Mutating a nanobody against an OmpR/PhoB-type domain

The starting design was a nanobody seated on an OmpR/PhoB-type domain-containing protein from Mycobacteriales, with all three CDR loops touching it. The effects described here come from predicted structures, and real binding may differ.

Target sequence: MHLTPTEWGMLEVLVRNRGKLVGREELLKEVWGPAYATETHYLRVYLAQLRRKLEDDPSHPKHLLTESGMGYRFEA

Starting nanobody: QVQLQESGGGLVQAGGSLRLSCAASGNTSSLILMGWYRQAPGKEREFVAAILSTGSAFYADSVKGRFTISRDNAKNTVYLQMNSLKPEDTAVYYCASTFRGYWGQGTQVTVSS

This is the structural model for those sequences.
């Protein structure tokens, strides 16, 4: 199993913030940089890719969670 | 399926050290994030440390600077080096594969004063 550099970057931010909401703008800035802070479609694409690779059931994730309208959270 | 087997627990005096091992067997190719959790009597299971297959490590605040997690991907083994142990570190320690939901049986660590 291989994750791309962007997938690793996103995963590391979420795992580092275990249990805490990471806002969309913050996550975009951390992974892609300040110029990408409004490009929320990247989050959806890459989260779907991470879920497909890491979750037992990507359509019902247990660990890589979306807080609708707010951001994302990793639960152990 | 994956089986996880912890070892290295035991009785140790405060200030002492122990090294826990977690050997993984079976279909281990997807073990991206491995971790250690612990549960003391009457308490909820709590996160201790985790390590990505890239080597990036993460720790609970209560163990930072005293515990070191490492992994040997070739041996499918994860280690927890526990130094400067305190009585409050007494617990059953569990190895887990976070995303796949595999858990070991636990190994007892008892730290006496």
């Amino acid at each position: 199993m291989h994750l791309t550099p962007t997938e690793w970057g996103m995963l590391e931010v979420l795992v580092r913030n275990r249990g805490k909401l990471v806002g969309r703008e913050e996550l975009l800035k951390e992974v892609w940089g300040p110029a990408y802070a409004t490009e929320t479609h990247y989050l959806r694409v890459y989260l779907a890719q991470l879920r497909r690779k890491l979750e037992d059931d990507p359509s019902h994730p247990k660990h890589l969670l979306t807080e609708s309208g707010m951001g994302y959270r990793f639960e152990a | 399926q994956v089986q996880l087997q912890e070892s290295g627990g035991g009785l140790v005096q405060a200030g002492g050290s122990l090294r826990l091992s977690c050997a993984a067997s079976g279909n281990t190719s997807s073990l991206i994030l491995m971790g250690w959790y612990r549960q003391a009597p009457g308490k909820e299971r709590e996160f201790v440390a985790a390590i990505l297959s890239t080597g990036s490590a993460f720790y609970a605040d209560s163990v930072k600077g005293r515990f070191t997690i490492s992994r040997d991907n070739a041996k499918n083994t994860v280690y927890l080096q526990m130094n400067s142990l305190k009585p409050e570190d007494t617990a059953v320690y569990y190895c887990a594969s976070t995303f796949r939901g595999y858990w070991g049986q636990g190994t007892q660590v008892t730290v006496s004063s």

Residues are numbered sequentially along each chain, not by an antibody scheme. CDR1 touched the target's M1, W8, V15, L54 and F74, while CDR2 lay along the helix running through W8 to R16. CDR3 met the region around the target's L54, H63 and F74, and the framework residues Y37 and F47 reached the target's A76 and R18.

Round 1 changed F to V at position 58 in CDR2, where the ring had rested on the target's E12, V15 and R16. Predicted affinity increased, and this variant became the current lead. Valine only grazed V15, R16 and R18, but other binder residues gained contacts: F47 with A76, L52 with V15, and T54 through a hydrogen bond to E12. Removing the ring may have let its neighbours settle closer.

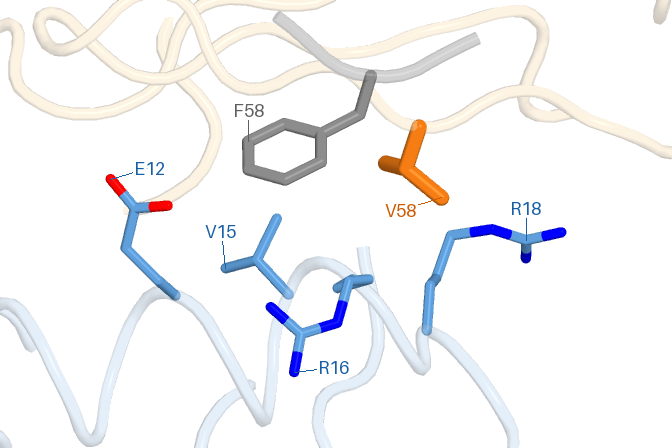
F to V at position 58 near the target's E12, V15, R16 and R18, with the old side chain gray, the new one orange and target residues blue. The close-ups each come from a single predicted structure, whose polar contacts are dashed; only those that persist from model to model count as bonds in the text.

Round 2 put K in place of L at position 52, a CDR2 residue lying against the target's L11, E12 and V15. The mutation was predicted to destabilize the complex severely, and no reliable pose emerged. Despite the nearby glutamate, lysine's charge was probably costly against the nonpolar L11 and V15.

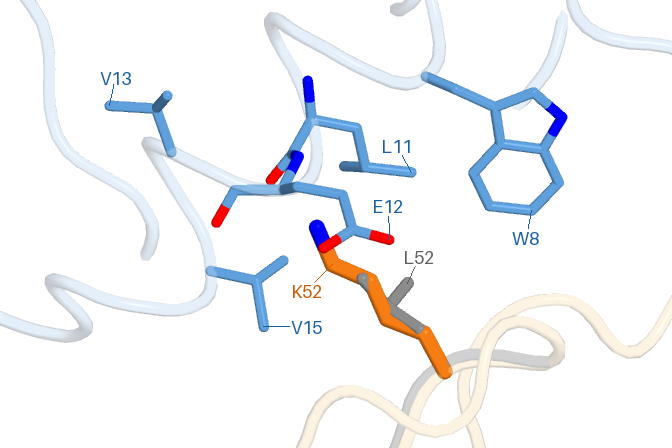
L to K at position 52, overlaid on the lead's pose, with the target's W8, L11, E12 and V15.

In round 3, T became S at position 54. The threonine had touched the target's W8 and hydrogen-bonded to E12. Predicted affinity was essentially unchanged, so threonine stayed. Serine kept the hydrogen bond but lost the W8 contact, suggesting that the methyl group added little.

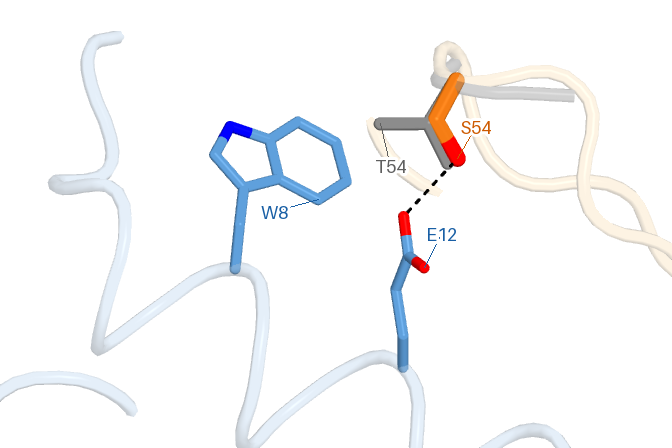
T to S at position 54 beside the target's W8 and E12.

Round 4 changed F to Y at position 99 in CDR3, whose ring sat among the target's L11, L54, H63, L64 and F74. The variant was a far poorer predicted binder, with no dependable placement. Tyrosine adds only a hydroxyl, but this largely hydrophobic pocket may offer it neither room nor a hydrogen-bonding partner.

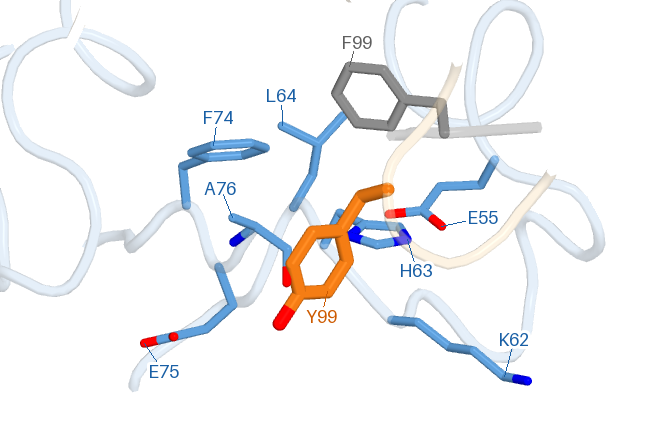
F to Y at position 99, overlaid on the lead's pose, near the target's H63, L64 and F74.

Round 5 tried F to L at position 99, replacing the same ring in the same pocket. Predicted affinity fell steeply, and the pose was uncertain. Hydrophobicity alone seemed insufficient, perhaps because a branched leucine cannot match the reach and flat face of a ring.

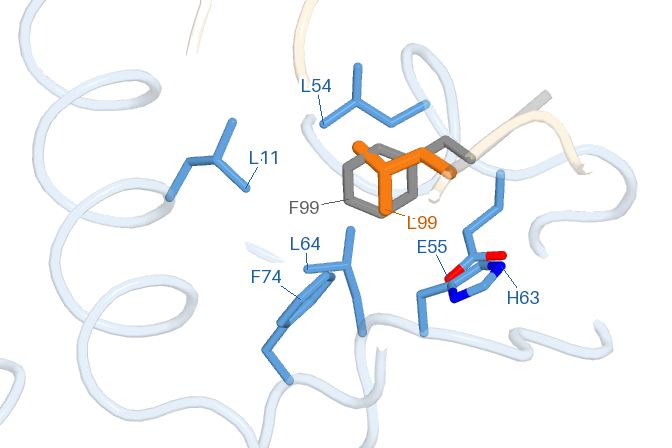
F to L at position 99 among the target's L11, L54, H63, L64 and F74.

Round 6 changed L to N at position 52, the leucine against the target's L11, E12 and V15. This was predicted to destabilize the complex greatly and gave no trustworthy pose. Asparagine is close to leucine in size but polar, so together with lysine it pointed to a need for nonpolar surface here.

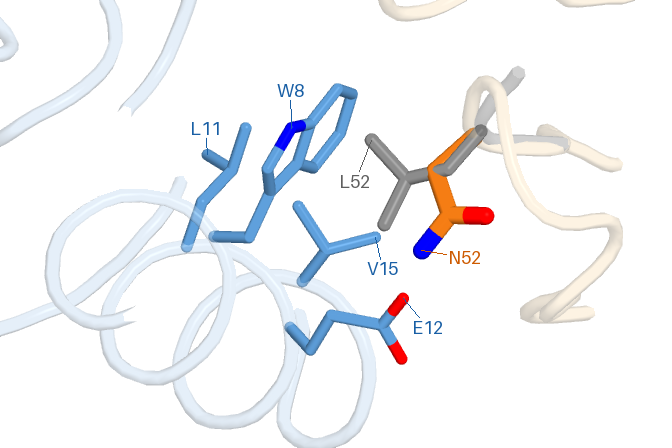
L to N at position 52, overlaid on the lead's pose, with the target's W8, L11, E12 and V15.

Round 7 substituted V for F at position 99, in the pocket lined by the target's L11, L54 and F74. The result was a much poorer predicted binder that could not be placed reliably. Valine is shorter than leucine and would probably leave even more of the pocket empty.

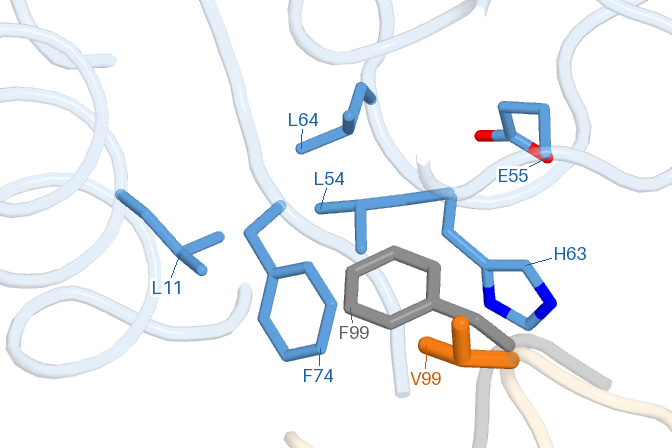
F to V at position 99, overlaid on the lead's pose, among the target's L11, L54, L64 and F74.

Round 8 changed V to Y at position 58, where valine lightly brushed the target's V15, R16 and R18. Predicted affinity decreased, and the binding position was unclear. Both aromatic residues had now fared worse than valine, suggesting that a compact side chain suited this edge.

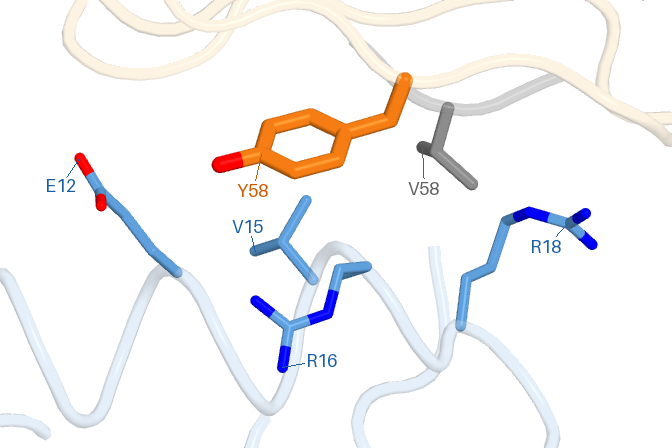
V to Y at position 58 near the target's E12, V15, R16 and R18.

In round 9, S became I at position 56 in CDR2, where serine had hydrogen-bonded to the target's E12. The variant was about as good a predicted binder as the current lead and was not kept. Isoleucine rested against E12 and R16, and the binder's V58 gained contact with V15. The added packing may have offset the lost hydrogen bond.

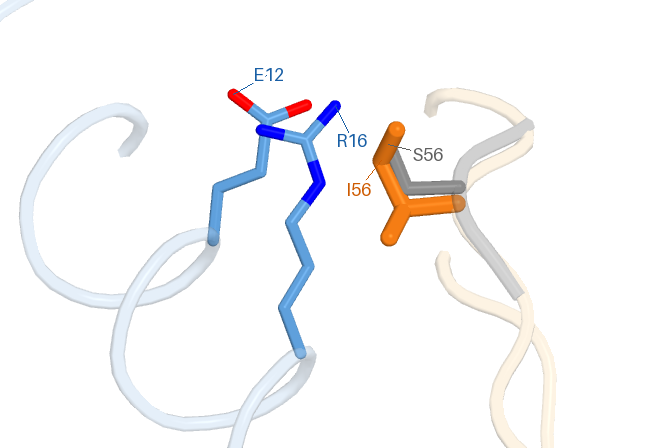
S to I at position 56 beside the target's E12 and R16.

Round 10 changed F to D at position 99, replacing the ring that met the target's L11, L54, H63, L64 and F74. Predicted affinity dropped sharply, without a credible pose. Aspartate would probably both underfill the pocket and bury a charge among hydrophobic side chains.

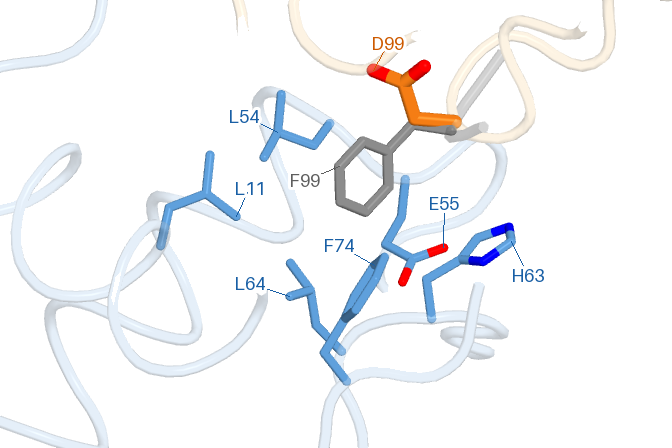
F to D at position 99, overlaid on the lead's pose, among the target's L11, L54, H63, L64 and F74.

Round 11 changed S to L at position 53, a CDR2 residue that only just reached the target's W8. The mutation was predicted to stabilize the complex and joined V58 in the current lead. Leucine lay against the tryptophan, probably covering nonpolar ring surface that serine had left exposed.

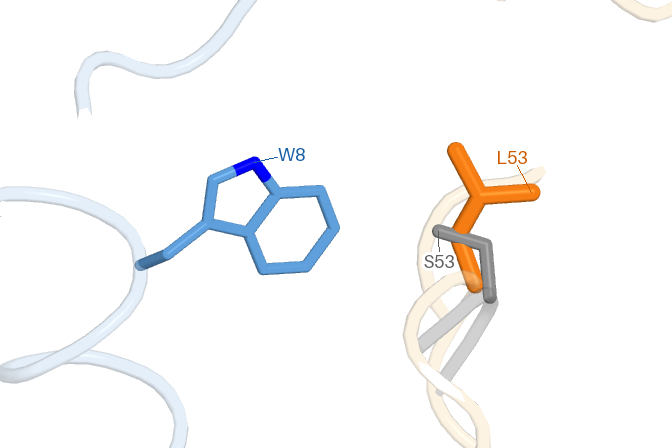
S to L at position 53 beside the target's W8.

Round 12 put Y in place of I at position 32 in CDR1, which had contacted the target's M1, W8 and L54. This made a poorer predicted binder. Tyrosine kept the W8 and L54 contacts, reached L3 and hydrogen-bonded to the backbone of M1. Those contacts do not explain the decline, though the larger ring may have fitted less comfortably.

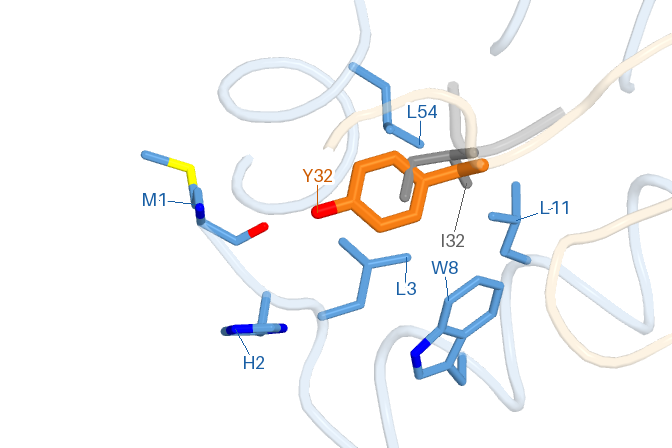
I to Y at position 32 near the target's M1, L3, W8 and L54.

Round 13 changed T to I at position 98 in CDR3. Threonine had touched the target's F74 and A76 while making a backbone hydrogen bond to H63. Predicted affinity increased greatly, and I98 was carried forward with V58 and L53. Isoleucine kept the hydrogen bond and the A76 contact but no longer packed against F74, so the contacts alone do not account for the gain. Possibly it preserved threonine's beta-branched shape while removing a hydroxyl that was costly to shield from water.

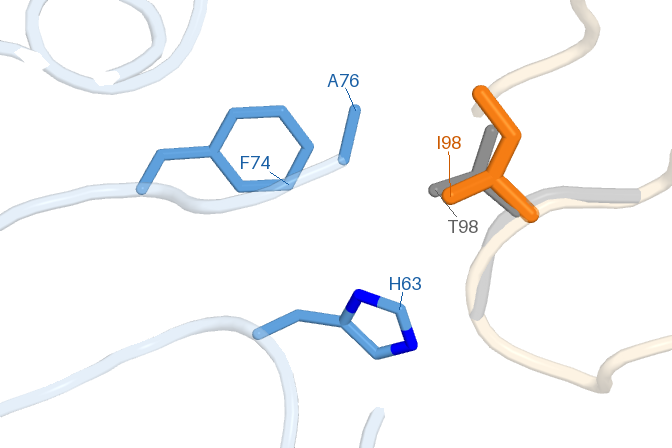
T to I at position 98 beside the target's H63, F74 and A76.

Round 14 changed I to G at position 98, where isoleucine met the target's A76 and its backbone bonded to H63. The mutation was predicted to destabilize the complex heavily, leaving the pose unresolved. Glycine offers no side chain for packing, and its flexibility may have loosened the loop that presents the binder's F99.

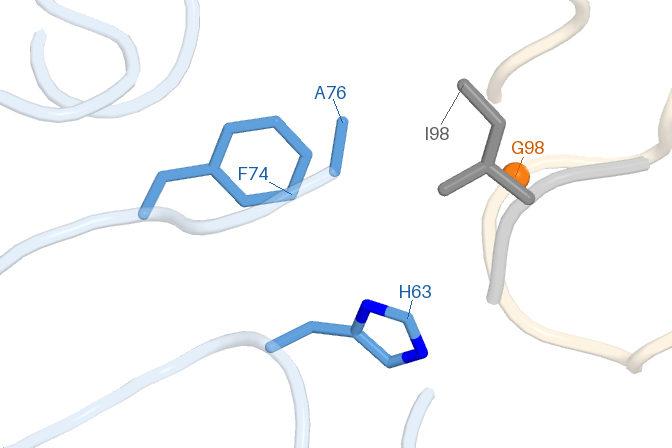
I to G at position 98 beside the target's H63, F74 and A76.

Round 15 replaced S with R at position 56, the serine bonded to the target's E12. Predicted affinity went down. Arginine formed a salt bridge with E12 but also pressed against the positively charged R16, while the binder's V58 gained contacts with V15 and R16. Repulsion between the arginines may have outweighed these gains, a cost that neutral serine and isoleucine would not pay.

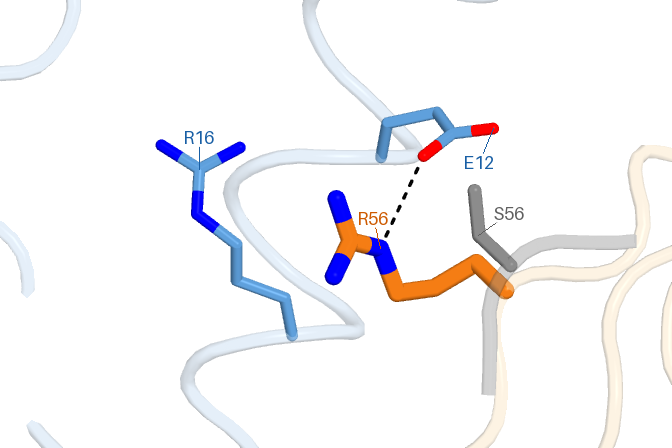
S to R at position 56 between the target's E12 and R16.

Round 16 changed R to K at position 100 in CDR3. In the current lead, this arginine hydrogen-bonded to the backbone of the target's K53 and formed a salt bridge with D56. Predicted affinity held about level, and arginine was retained. Lysine made neither bond and only skimmed K53, L54 and E55, so those bonds probably contributed little overall.

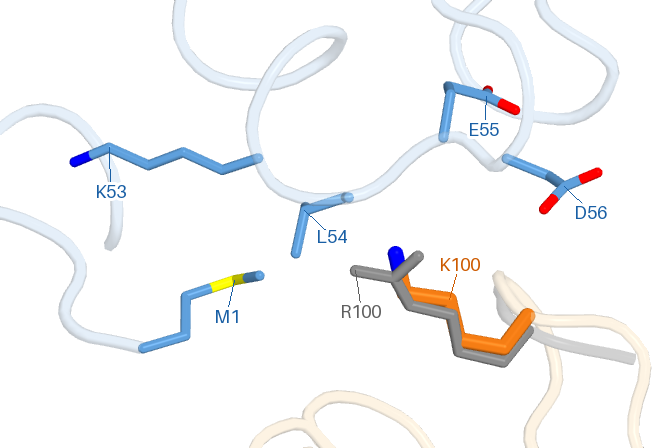
R to K at position 100 near the target's K53, L54, E55 and D56.

Round 17 changed Y to V at position 59 in CDR2, which had only a glancing contact with the target's R18. The mutation was predicted neither to stabilize nor to destabilize the complex appreciably, and tyrosine stayed. Valine had no consistent contact with the target, as might be expected of a peripheral position.

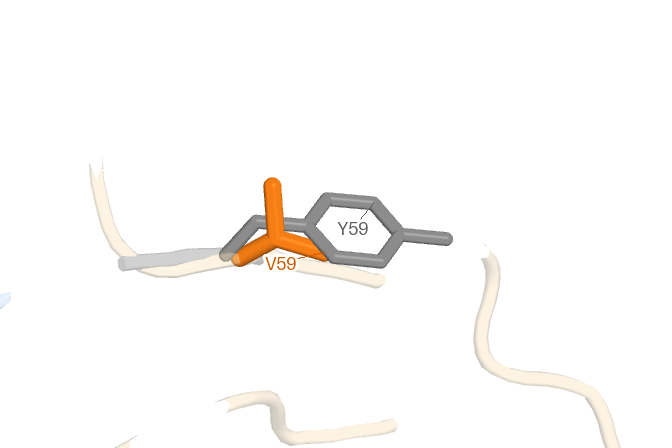
Y to V at position 59, with no target residue close enough to be drawn.

The best design overall came from round 13 and carried F to V at position 58, S to L at position 53 and T to I at position 98. It was a far better predicted binder than the starting design, with a confidently modelled interface.

Final nanobody: QVQLQESGGGLVQAGGSLRLSCAASGNTSSLILMGWYRQAPGKEREFVAAILLTGSAVYADSVKGRFTISRDNAKNTVYLQMNSLKPEDTAVYYCASIFRGYWGQGTQVTVSS

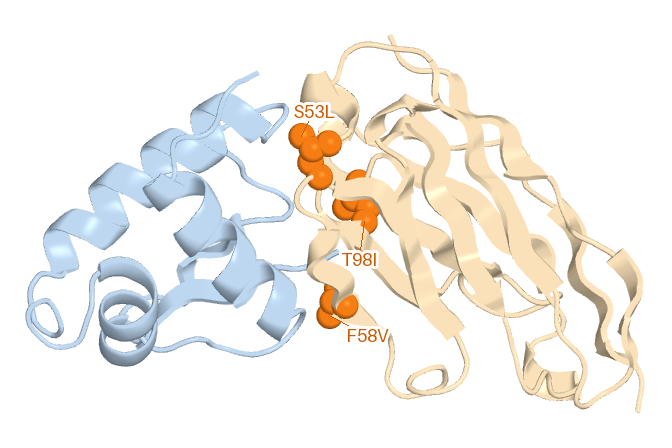
The final complex, with the target pale blue, the nanobody pale orange and the mutated side chains as orange spheres.

Against this target, the predictions favor a mainly hydrophobic interface with closely fitted shapes. Binder position 99 calls for phenylalanine in the pocket formed by the target's L11, L54, H63, L64 and F74, with isoleucine next door at position 98. Leucine suits position 52, against the target's L11 and V15, and position 53, against W8. Isoleucine at position 32 and a compact valine at position 58 are favored over the aromatic residues tried there.

The predictions are more tolerant at the binder's edges, accepting serine or threonine at 54, serine or isoleucine at 56, tyrosine or valine at 59, and arginine or lysine at 100. They argue against polar or charged residues at 52, glycine at 98, arginine at 56 beside the target's R16, and smaller or more polar replacements for the ring at 99.